# Substitutions in a minibinder against a bacterial transketolase C-terminal domain-containing protein

The target was a bacterial transketolase C-terminal domain-containing protein.

Target sequence: MAEPIEIGKADVVRVGKDLTLIAYGAMVPRVVDAANKLADDGIEAEVIDLMTISPLDEDTIIQSVKKTGRAVVVHEASRSFGVGAELCARINDKAFFHLEAPVKRVTGYDIHPPFFAREQHYLPSVLRIYDEARETLSI

Starting binder sequence: NNEENRKKIKKVIRMLDYLLKRYDSGDEDVIEQMGQIFIQFKKIMKESGGGSSEDDKEWIKIMEEKFGYKEILKIYLERNQ

Predicted complex (target, then binder):
């Protein structure tokens, strides 16, 4: 019999040792697809589905990042950017000296797309997630 | 512990060197990432005696001259009040 899912707990969808990919909602399937591409390269990405953002399961995230030393936070380019920034701040507060690379955020845009309309909601592509994961591994 | 602090500071410098290269390539997320790293550097300096040793003074000089420590941390803190 499967264990009941505990409310407020993140789900480790895929175990890995090389980096931690953190996502929520609609981004989870794309992050899994990116992890599959990374596996073709011999790279073992751990994938965490936050499941909820309130409450946030900080312990699961910090444990993973301390293990892998690299974190990529993936979320859509929406007005909920505050969750991504909060997560990055918590990782830096609790796991900084386990990090081998700065924490990276991946959204629908690069961090400075100045002439696109703000109401556009783009999801990061699988290739974009893959490329940024490869970048953090090269540091 | 001076040896442990040297290891921490070398990690800080390696990350900051990388972020300067990203900045030169147009990555504006640099200020947020550098600000978080400078918060950690400030903690290291506080734990080692507030930056009063010759080693600490040299580290602070590097952070100021190469990485813009004071200015960037100020901008970061103002944005994240």
């Amino acid at each position: 019999m499967a264990e009941p899912i505990e409310i407020g707990k993140a789900d480790v969808v895929r175990v890995g040792k090389d980096l931690t990919l953190i996502a929520y909602g609609a981004m989870v399937p794309r992050v899994v697809d990116a992890a599959n591409k990374l596996a073709d390269d011999g790279i073992e990405a751990e994938v965490i589905d936050l499941m909820t953002i309130s409450p946030l399961d900080e312990d699961t995230i910090i444990q993973s990042v301390k293990k892998t030393g690299r974190a990529v936070v993936v979320h859509e380019a929406s007005r909920s950017f505050g969750v991504g920034a909060e997560l990055c701040a918590r990782i830096n507060d609790k796991a900084f000296f386990h990090l081998e690379a700065p924490v990276k955020r991946v959204t629908g845009y690069d961090i400075h797309p100045p002439f696109f309309a703000r109401e556009q909601h783009y999801l990061p592509s699988v290739l974009r997630i893959y490329d940024e994961a490869r970048e953090t591994l090269s540091i | 512990n001076n040896e442990e602090n040297r290891k921490k500071i070398k990690k800080v410098i390696r990350m900051l060197d990388y972020l300067l290269k990203r900045y030169d390539s147009g990555d504006e997320d640099v200020i947020e990432q550098m600000g978080q790293i400078f918060i950690q550097f400030k903690k290291i300096m506080k734990e080692s005696g507030g930056g009063s040793s010759e080693d600490d003074k040299e580290w602070i000089k590097i952070m100021e001259e190469k990485f813009g420590y004071k200015e960037i941390l100020k901008i970061y803190l103002e944005r994240n009040q």

All structures and effects on binding described here came from a structure prediction model, and none was measured at the bench.

Trial 1. The starting design, as the current lead, received K11R in helix 1 and Q33N in helix 2. Binder K11 had hydrogen-bonded to the backbone of target F97 and L99 and formed a salt bridge with E100, while binder Q33 had bonded to the target's V103 backbone. The pair was predicted to be tolerated, without gain, and was not kept. N33 preserved its bond and R11 held only the salt bridge, suggesting that the lysine's backbone bonds were dispensable here.

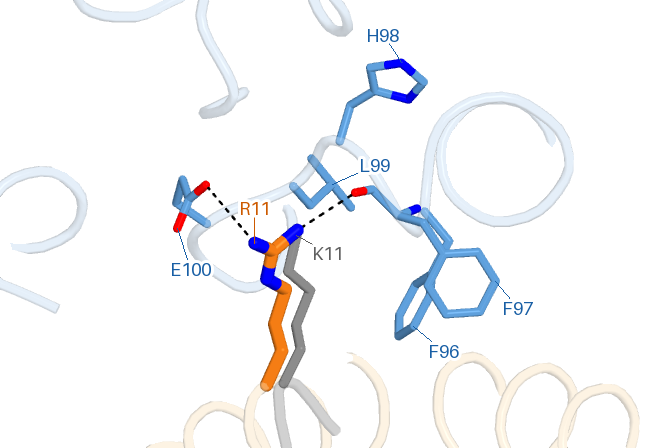
K11R beside target F97, L99 and E100, with the old side chain in gray, the new one in orange and target residues in blue. The close-ups each come from a single predicted structure, whose polar contacts are dashed; only those that persist from model to model count as bonds in the text.

Trial 2. Q40E put a charge on a helix 2 residue that had lain against target F96 and hydrogen-bonded to the N92 backbone. The predicted effect was neutral, so the current lead stood. The glutamate still touched F96 but lost the bond and sat near the like-charged target D93, and binder Q33 lost its backbone bond too. Preserving the packing may have mattered more than either bond.

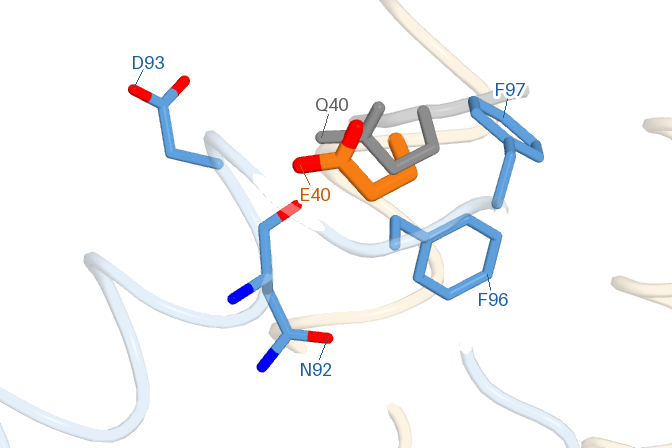
Q40E with target N92, D93 and F96.

Trial 3. R14K in helix 1 was combined with Q40S. Binder R14 had held target E100 through a salt bridge and a backbone hydrogen bond, and binder Q40 had engaged target N92 and F96. Together they were predicted to be damaging. K14 only grazed E100, and S40 stayed on F96 without bonding to N92. Shortened reach at either position could have been responsible.

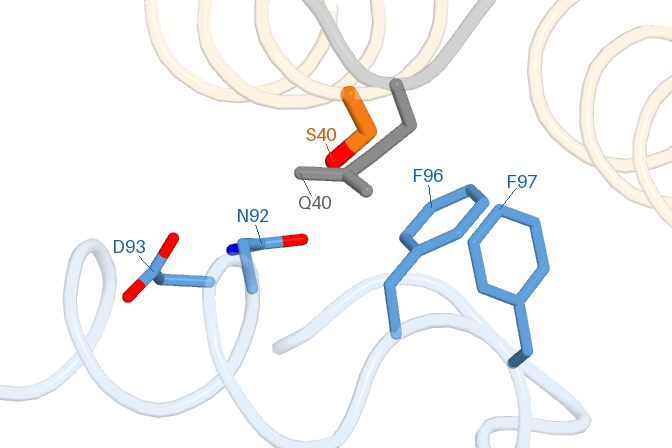
Q40S beside target N92, D93 and F96.

Trial 4. Y18W and Q40Y enlarged a side chain on each contacting helix. Binder Y18, in helix 1, had rested on target P102, E135 and I139 and hydrogen-bonded to E135; binder Q40 had met target N92 and F96. This variant was predicted to be severely damaging. The binder could no longer be placed reliably, so crowding by either ring is only a guess.

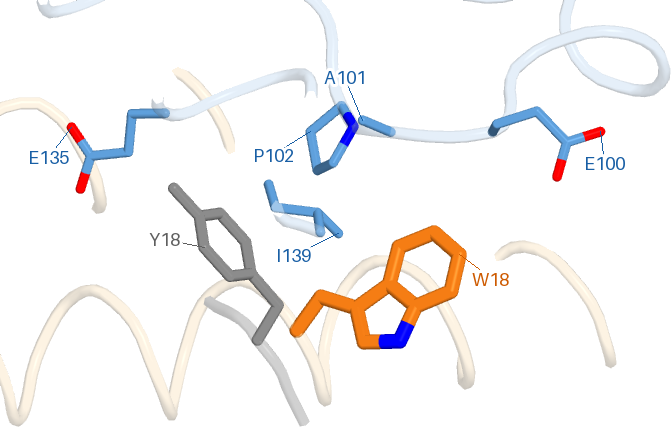
Y18W with target P102, E135 and I139.

Trial 5. K8F, Y18F and Q33K came together. In helix 1, binder K8 had leaned on target F97 and binder Y18 had offered its hydroxyl to target E135, while binder Q33 had bonded to the target's V103 backbone. The set was predicted to be highly damaging. No dependable binding mode emerged. Losing the hydroxyl or bringing a lysine toward target K104 and R105 might have hurt, but the substitutions could not be separated.

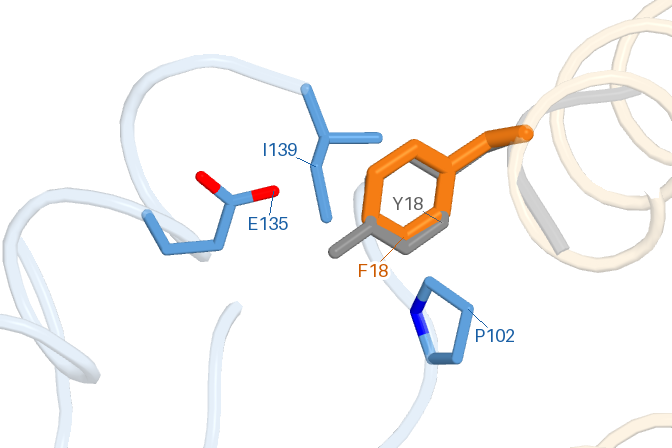
Y18F, laid onto the earlier design's pose, near target P102, E135 and I139.

Trial 6. M15Q altered a helix 1 methionine that had nestled among target F96, L99, E100, A101 and P102. On its own, it was predicted to be severely damaging. The complex became too uncertain for contacts to be read. Since glutamine is about as long as methionine, the likely problem was a polar amide on a largely hydrophobic patch.

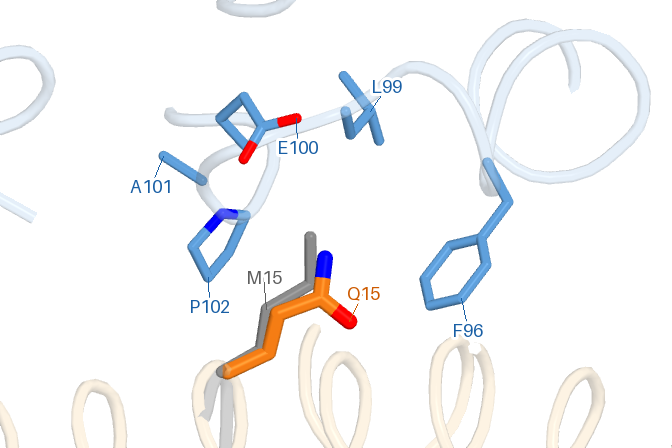
M15Q, superimposed on the earlier design's pose, among target F96, L99, A101 and P102.

Trial 7. I37W replaced a helix 2 isoleucine that had sat against target F96. The substitution was predicted to be strongly damaging. The tryptophan reached both F96 and L99, but binder M15, Y18 and Q36 lost their packing against target F96, E135 and N92, respectively. The bulky ring probably made room for itself at the expense of the surrounding fit.

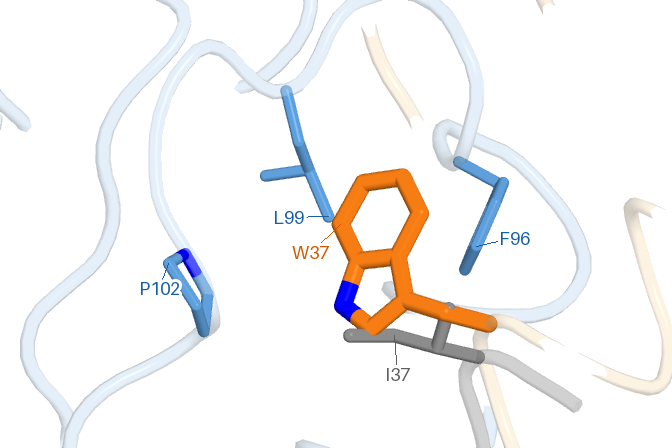
I37W against target F96, L99 and P102.

Trial 8. K8F and K11W made two helix 1 lysines aromatic. K8 had touched target F97, and K11 had tied into target E100 and the backbone of F97 and L99. The combination was predicted to be very damaging, leaving the starting design as the current lead. There was no trustworthy placement to inspect, though this edge of the site may suit flexible, charged side chains better than rings.

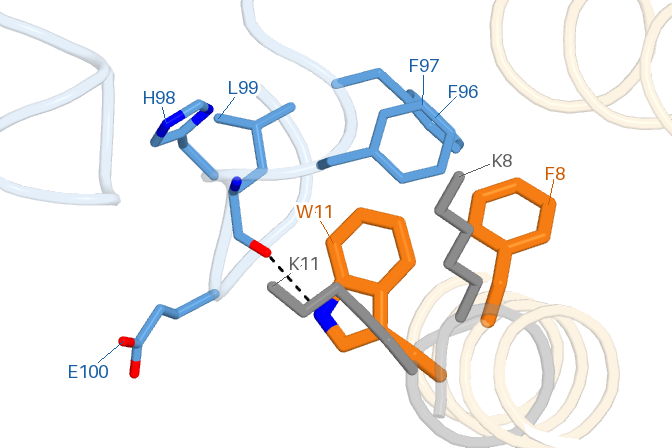
K11W and K8F near target F97, L99 and E100.

Trial 9. Q36L removed the amide from a helix 2 residue that had packed only against target N92. It was predicted to be advantageous and became part of the current lead. The leucine covered target C88 and A89 as well as N92, probably because an aliphatic group suited that small nonpolar stretch of helix. Elsewhere, binder Y18 gained a hydrogen bond to target K104, and binder Q33 lost its bond to target V103.

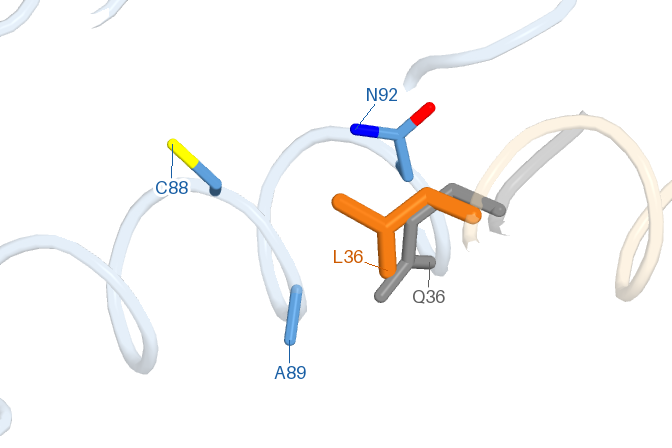
Q36L with target C88, A89 and N92.

Trial 10. L19Y enlarged a helix 1 leucine that had rested on target P102. The change was predicted to be damaging and was dropped. The tyrosine kept that contact and bonded to the target's V103 backbone. However, binder K11 lost its salt bridge to target E100 and its bond to F97, and binder Y18 stopped packing against target E135. Accommodating the ring may have shifted helix 1.

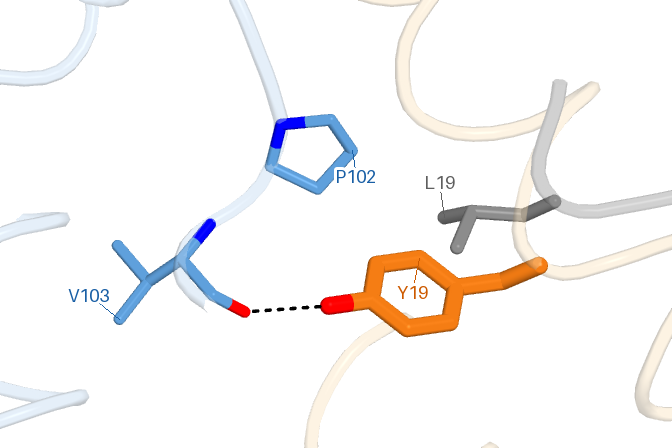
L19Y beside target P102 and V103.

Trial 11. V12I in helix 1 accompanied I37T and K43R in helix 2. Binder V12 and I37 had both touched target F96, and binder K43 had paired with target D93. Predicted to be advantageous as a set, all three were carried forward. Each new residue kept its predecessor's partner. Binder E32 and Q33 gained packing against target C88 and V103, respectively, while binder I44 left target F97. Helix 2 may have settled differently, but no single substitution could be credited.

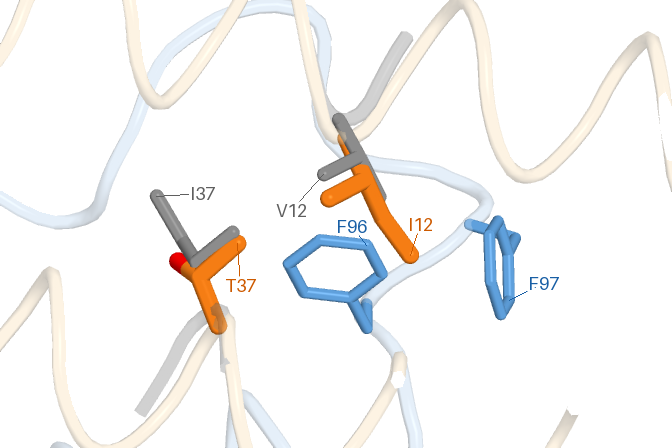
V12I and I37T with target F96 and F97.

Trial 12. R22N shortened and neutralized a helix 1 arginine that had formed salt bridges with target E132 and E135, despite lying near target K104. This was predicted to be damaging. The asparagine found no lasting partner, which suggests that reaching the glutamates had outweighed any repulsion from the lysine.

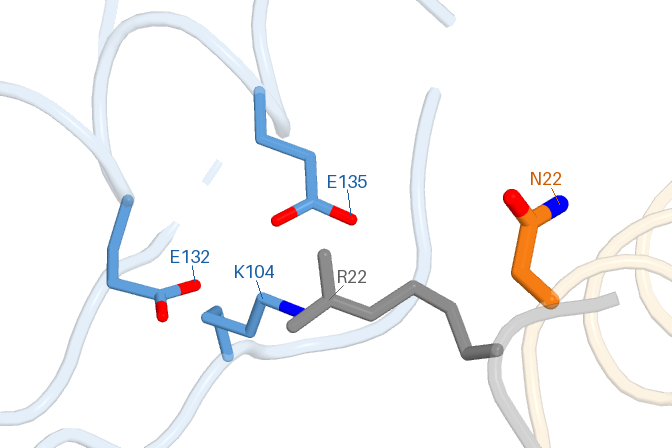
R22N near target K104, E132 and E135.

Trial 13. I12L exchanged the binder's isoleucine against target F96 for its isomer. The predicted effect was severely damaging. Leucine still touched F96, and the contacts did not explain the result. The position of the side chain's branch may matter, since valine and isoleucine both branch next to the backbone.

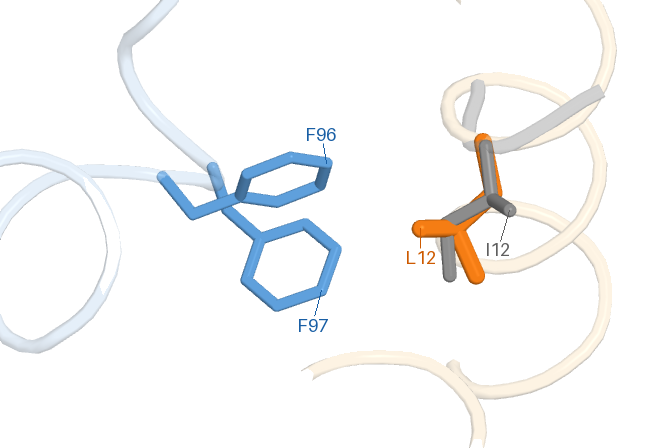
I12L beside target F96 and F97.

Trial 14. D29G, T37V and Q40A all fell in helix 2. Binder D29 had only brushed target R105, binder T37 and Q40 had lain against target F96, and Q40 had also bonded to the target's N92 backbone. The trio was predicted to be damaging. G29 made no stable contact, V37 merely skimmed the target, and A40 kept F96 without the bond. Despite gains elsewhere, binder Y18 left target P102 and binder E32 left target C88. Looser packing around F96 was one possible cause.

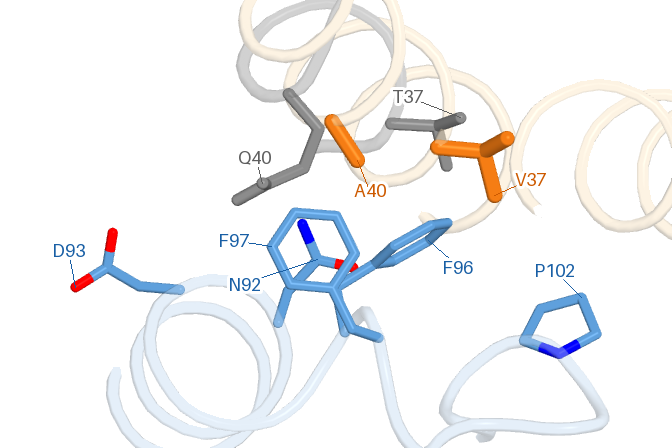
Q40A and T37V with target N92, F96 and P102.

Trial 15. L19I and L36F changed two binder leucines, the first lying on target P102 and the second on target C88, A89 and N92. The pair was predicted to be damaging, and both leucines stayed. The replacements touched the same partners, but binder E32 lost target C88, and D27 in a binder loop approached the like-charged target E132. Either altered shape might have nudged the binder into a poorer fit.

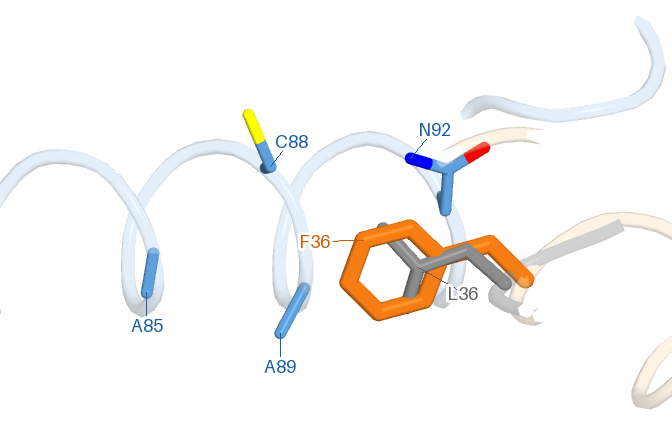
L36F against target A85, C88, A89 and N92.

Trial 16. M15F was paired with K46E. In the current lead, M15 had contacted target F96, L99, A101 and P102, whereas binder K46, in helix 2, had no regular partner on the target. The variant was predicted to be advantageous and became the current lead. F15 covered the same patch plus target E100, while E46 remained out of contact. A rigid hydrophobic ring filling that patch was the likelier reason, although a contribution from the charge reversal could not be excluded.

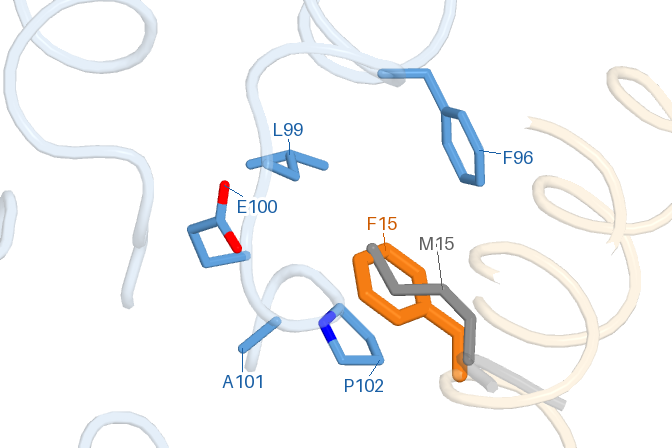
M15F among target F96, L99, E100, A101 and P102.

Trial 17. K8A, F15Y and D29E were introduced together. Binder K8 had touched target F97, binder F15 had occupied the patch between target F96 and P102, and binder D29 had made no persistent contact. The result was predicted to be strongly damaging. A8 still touched F97, and Y15 added hydrogen bonds to the backbone of target L99 and A101. Binder E29 came near the acidic target D110, and binder E32 and T37 lost their packing. The cost of burying a hydroxyl, or the charge repulsion, may have outweighed the new bonds.

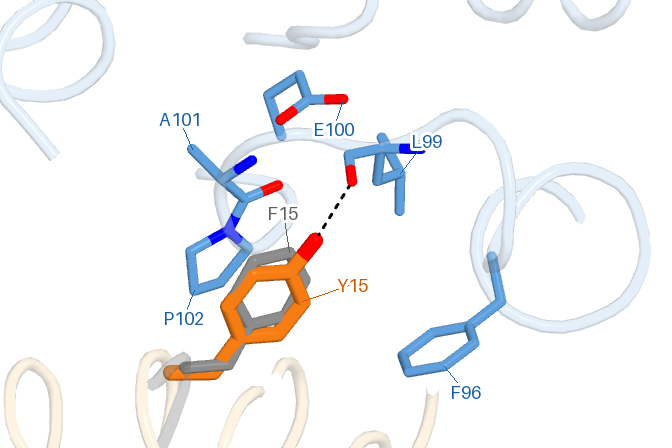
F15Y with target F96, L99, A101 and P102.

Trial 18. R14K and L20K in helix 1 joined Q33M. Binder R14 had gripped target E100, binder L20 had stayed clear of the target, and binder Q33 had rested on target V103. The set was predicted to be tolerated and was not adopted. K14 kept the backbone bond to E100 but traded the salt bridge for contact with target I139, and K20 found no partner. M33 extended onto target C88 as binder E32 left it, so gains and losses may have cancelled.

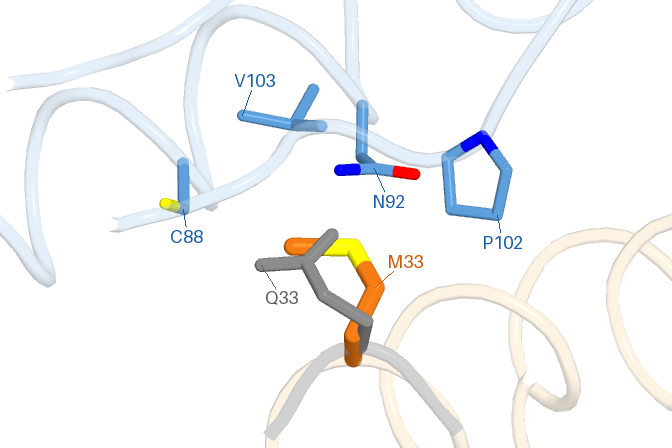
Q33M beside target C88 and V103.

Trial 19. R14K was tried alone, replacing the arginine that had bonded to both the side chain and backbone of target E100. It was predicted to be tolerated, and the current lead was unchanged. K14 gave up E100 and lay against target I139, while binder K11 lost its salt bridge but gained packing on target F97. Pairing with E100 thus seemed replaceable. That casts suspicion on Q40S in trial 3, although the surrounding design had since changed.

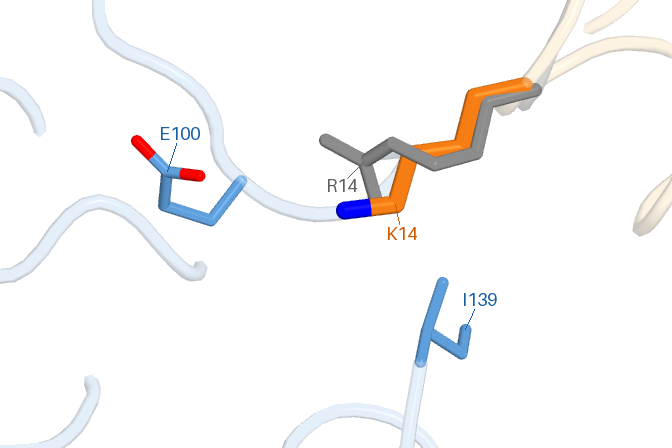
R14K with target E100 and I139.

The best design overall came from trial 16 and carried V12I, M15F, Q36L, I37T, K43R and K46E. Together these were predicted to be highly advantageous relative to the start, and the interface was modelled with confidence.

Final binder sequence: NNEENRKKIKKIIRFLDYLLKRYDSGDEDVIEQMGLTFIQFKRIMEESGGGSSEDDKEWIKIMEEKFGYKEILKIYLERNQ

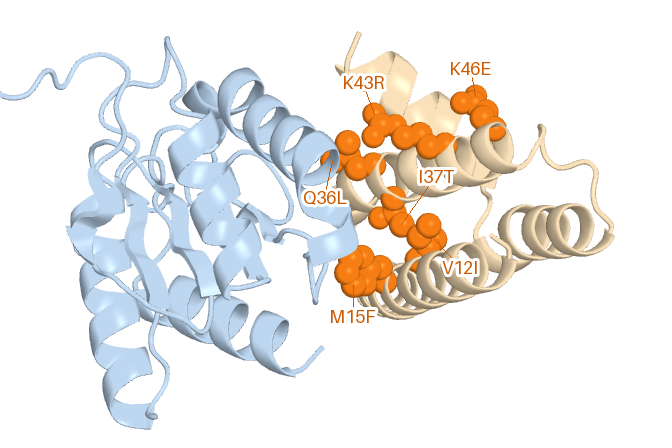
The whole final complex, with the target in pale blue, the binder in pale orange and side chains that differ from the start as orange spheres.

For this target, the predictions favored a closely fitted hydrophobic center over F96, L99, A101 and P102. Binder position 15 carried that center and called for a large nonpolar side chain, with phenylalanine in the best design. Beside it, target F96 was best met by compact, β-branched binder residues, I12 and T37, along with a side chain of glutamine's length at 40. Leucine at binder position 36 suited target C88 and A89, and leucine at 19 suited target P102.

Around the rim, the favored design placed binder Y18 against target P102, E135 and I139, and binder R22 within reach of target E132 and E135. It also paired binder E32 with target R105 and binder R43 with target D93. Binder positions 11 and 14 accepted either lysine or arginine, and position 33 took asparagine or methionine within tolerated combinations.

The predictions argued against a polar amide at binder position 15, leucine at 12, tyrosine at 19, a short neutral residue at 22 and tryptophan at 37. Rings at 8, 11, 36 and 40, tyrosine at 15, small residues at 40 and replacements for Y18 also fared poorly, but only in combinations that left the blame uncertain. Added hydrogen bonds or contacts did not improve predicted binding when they came at the expense of the surrounding packing.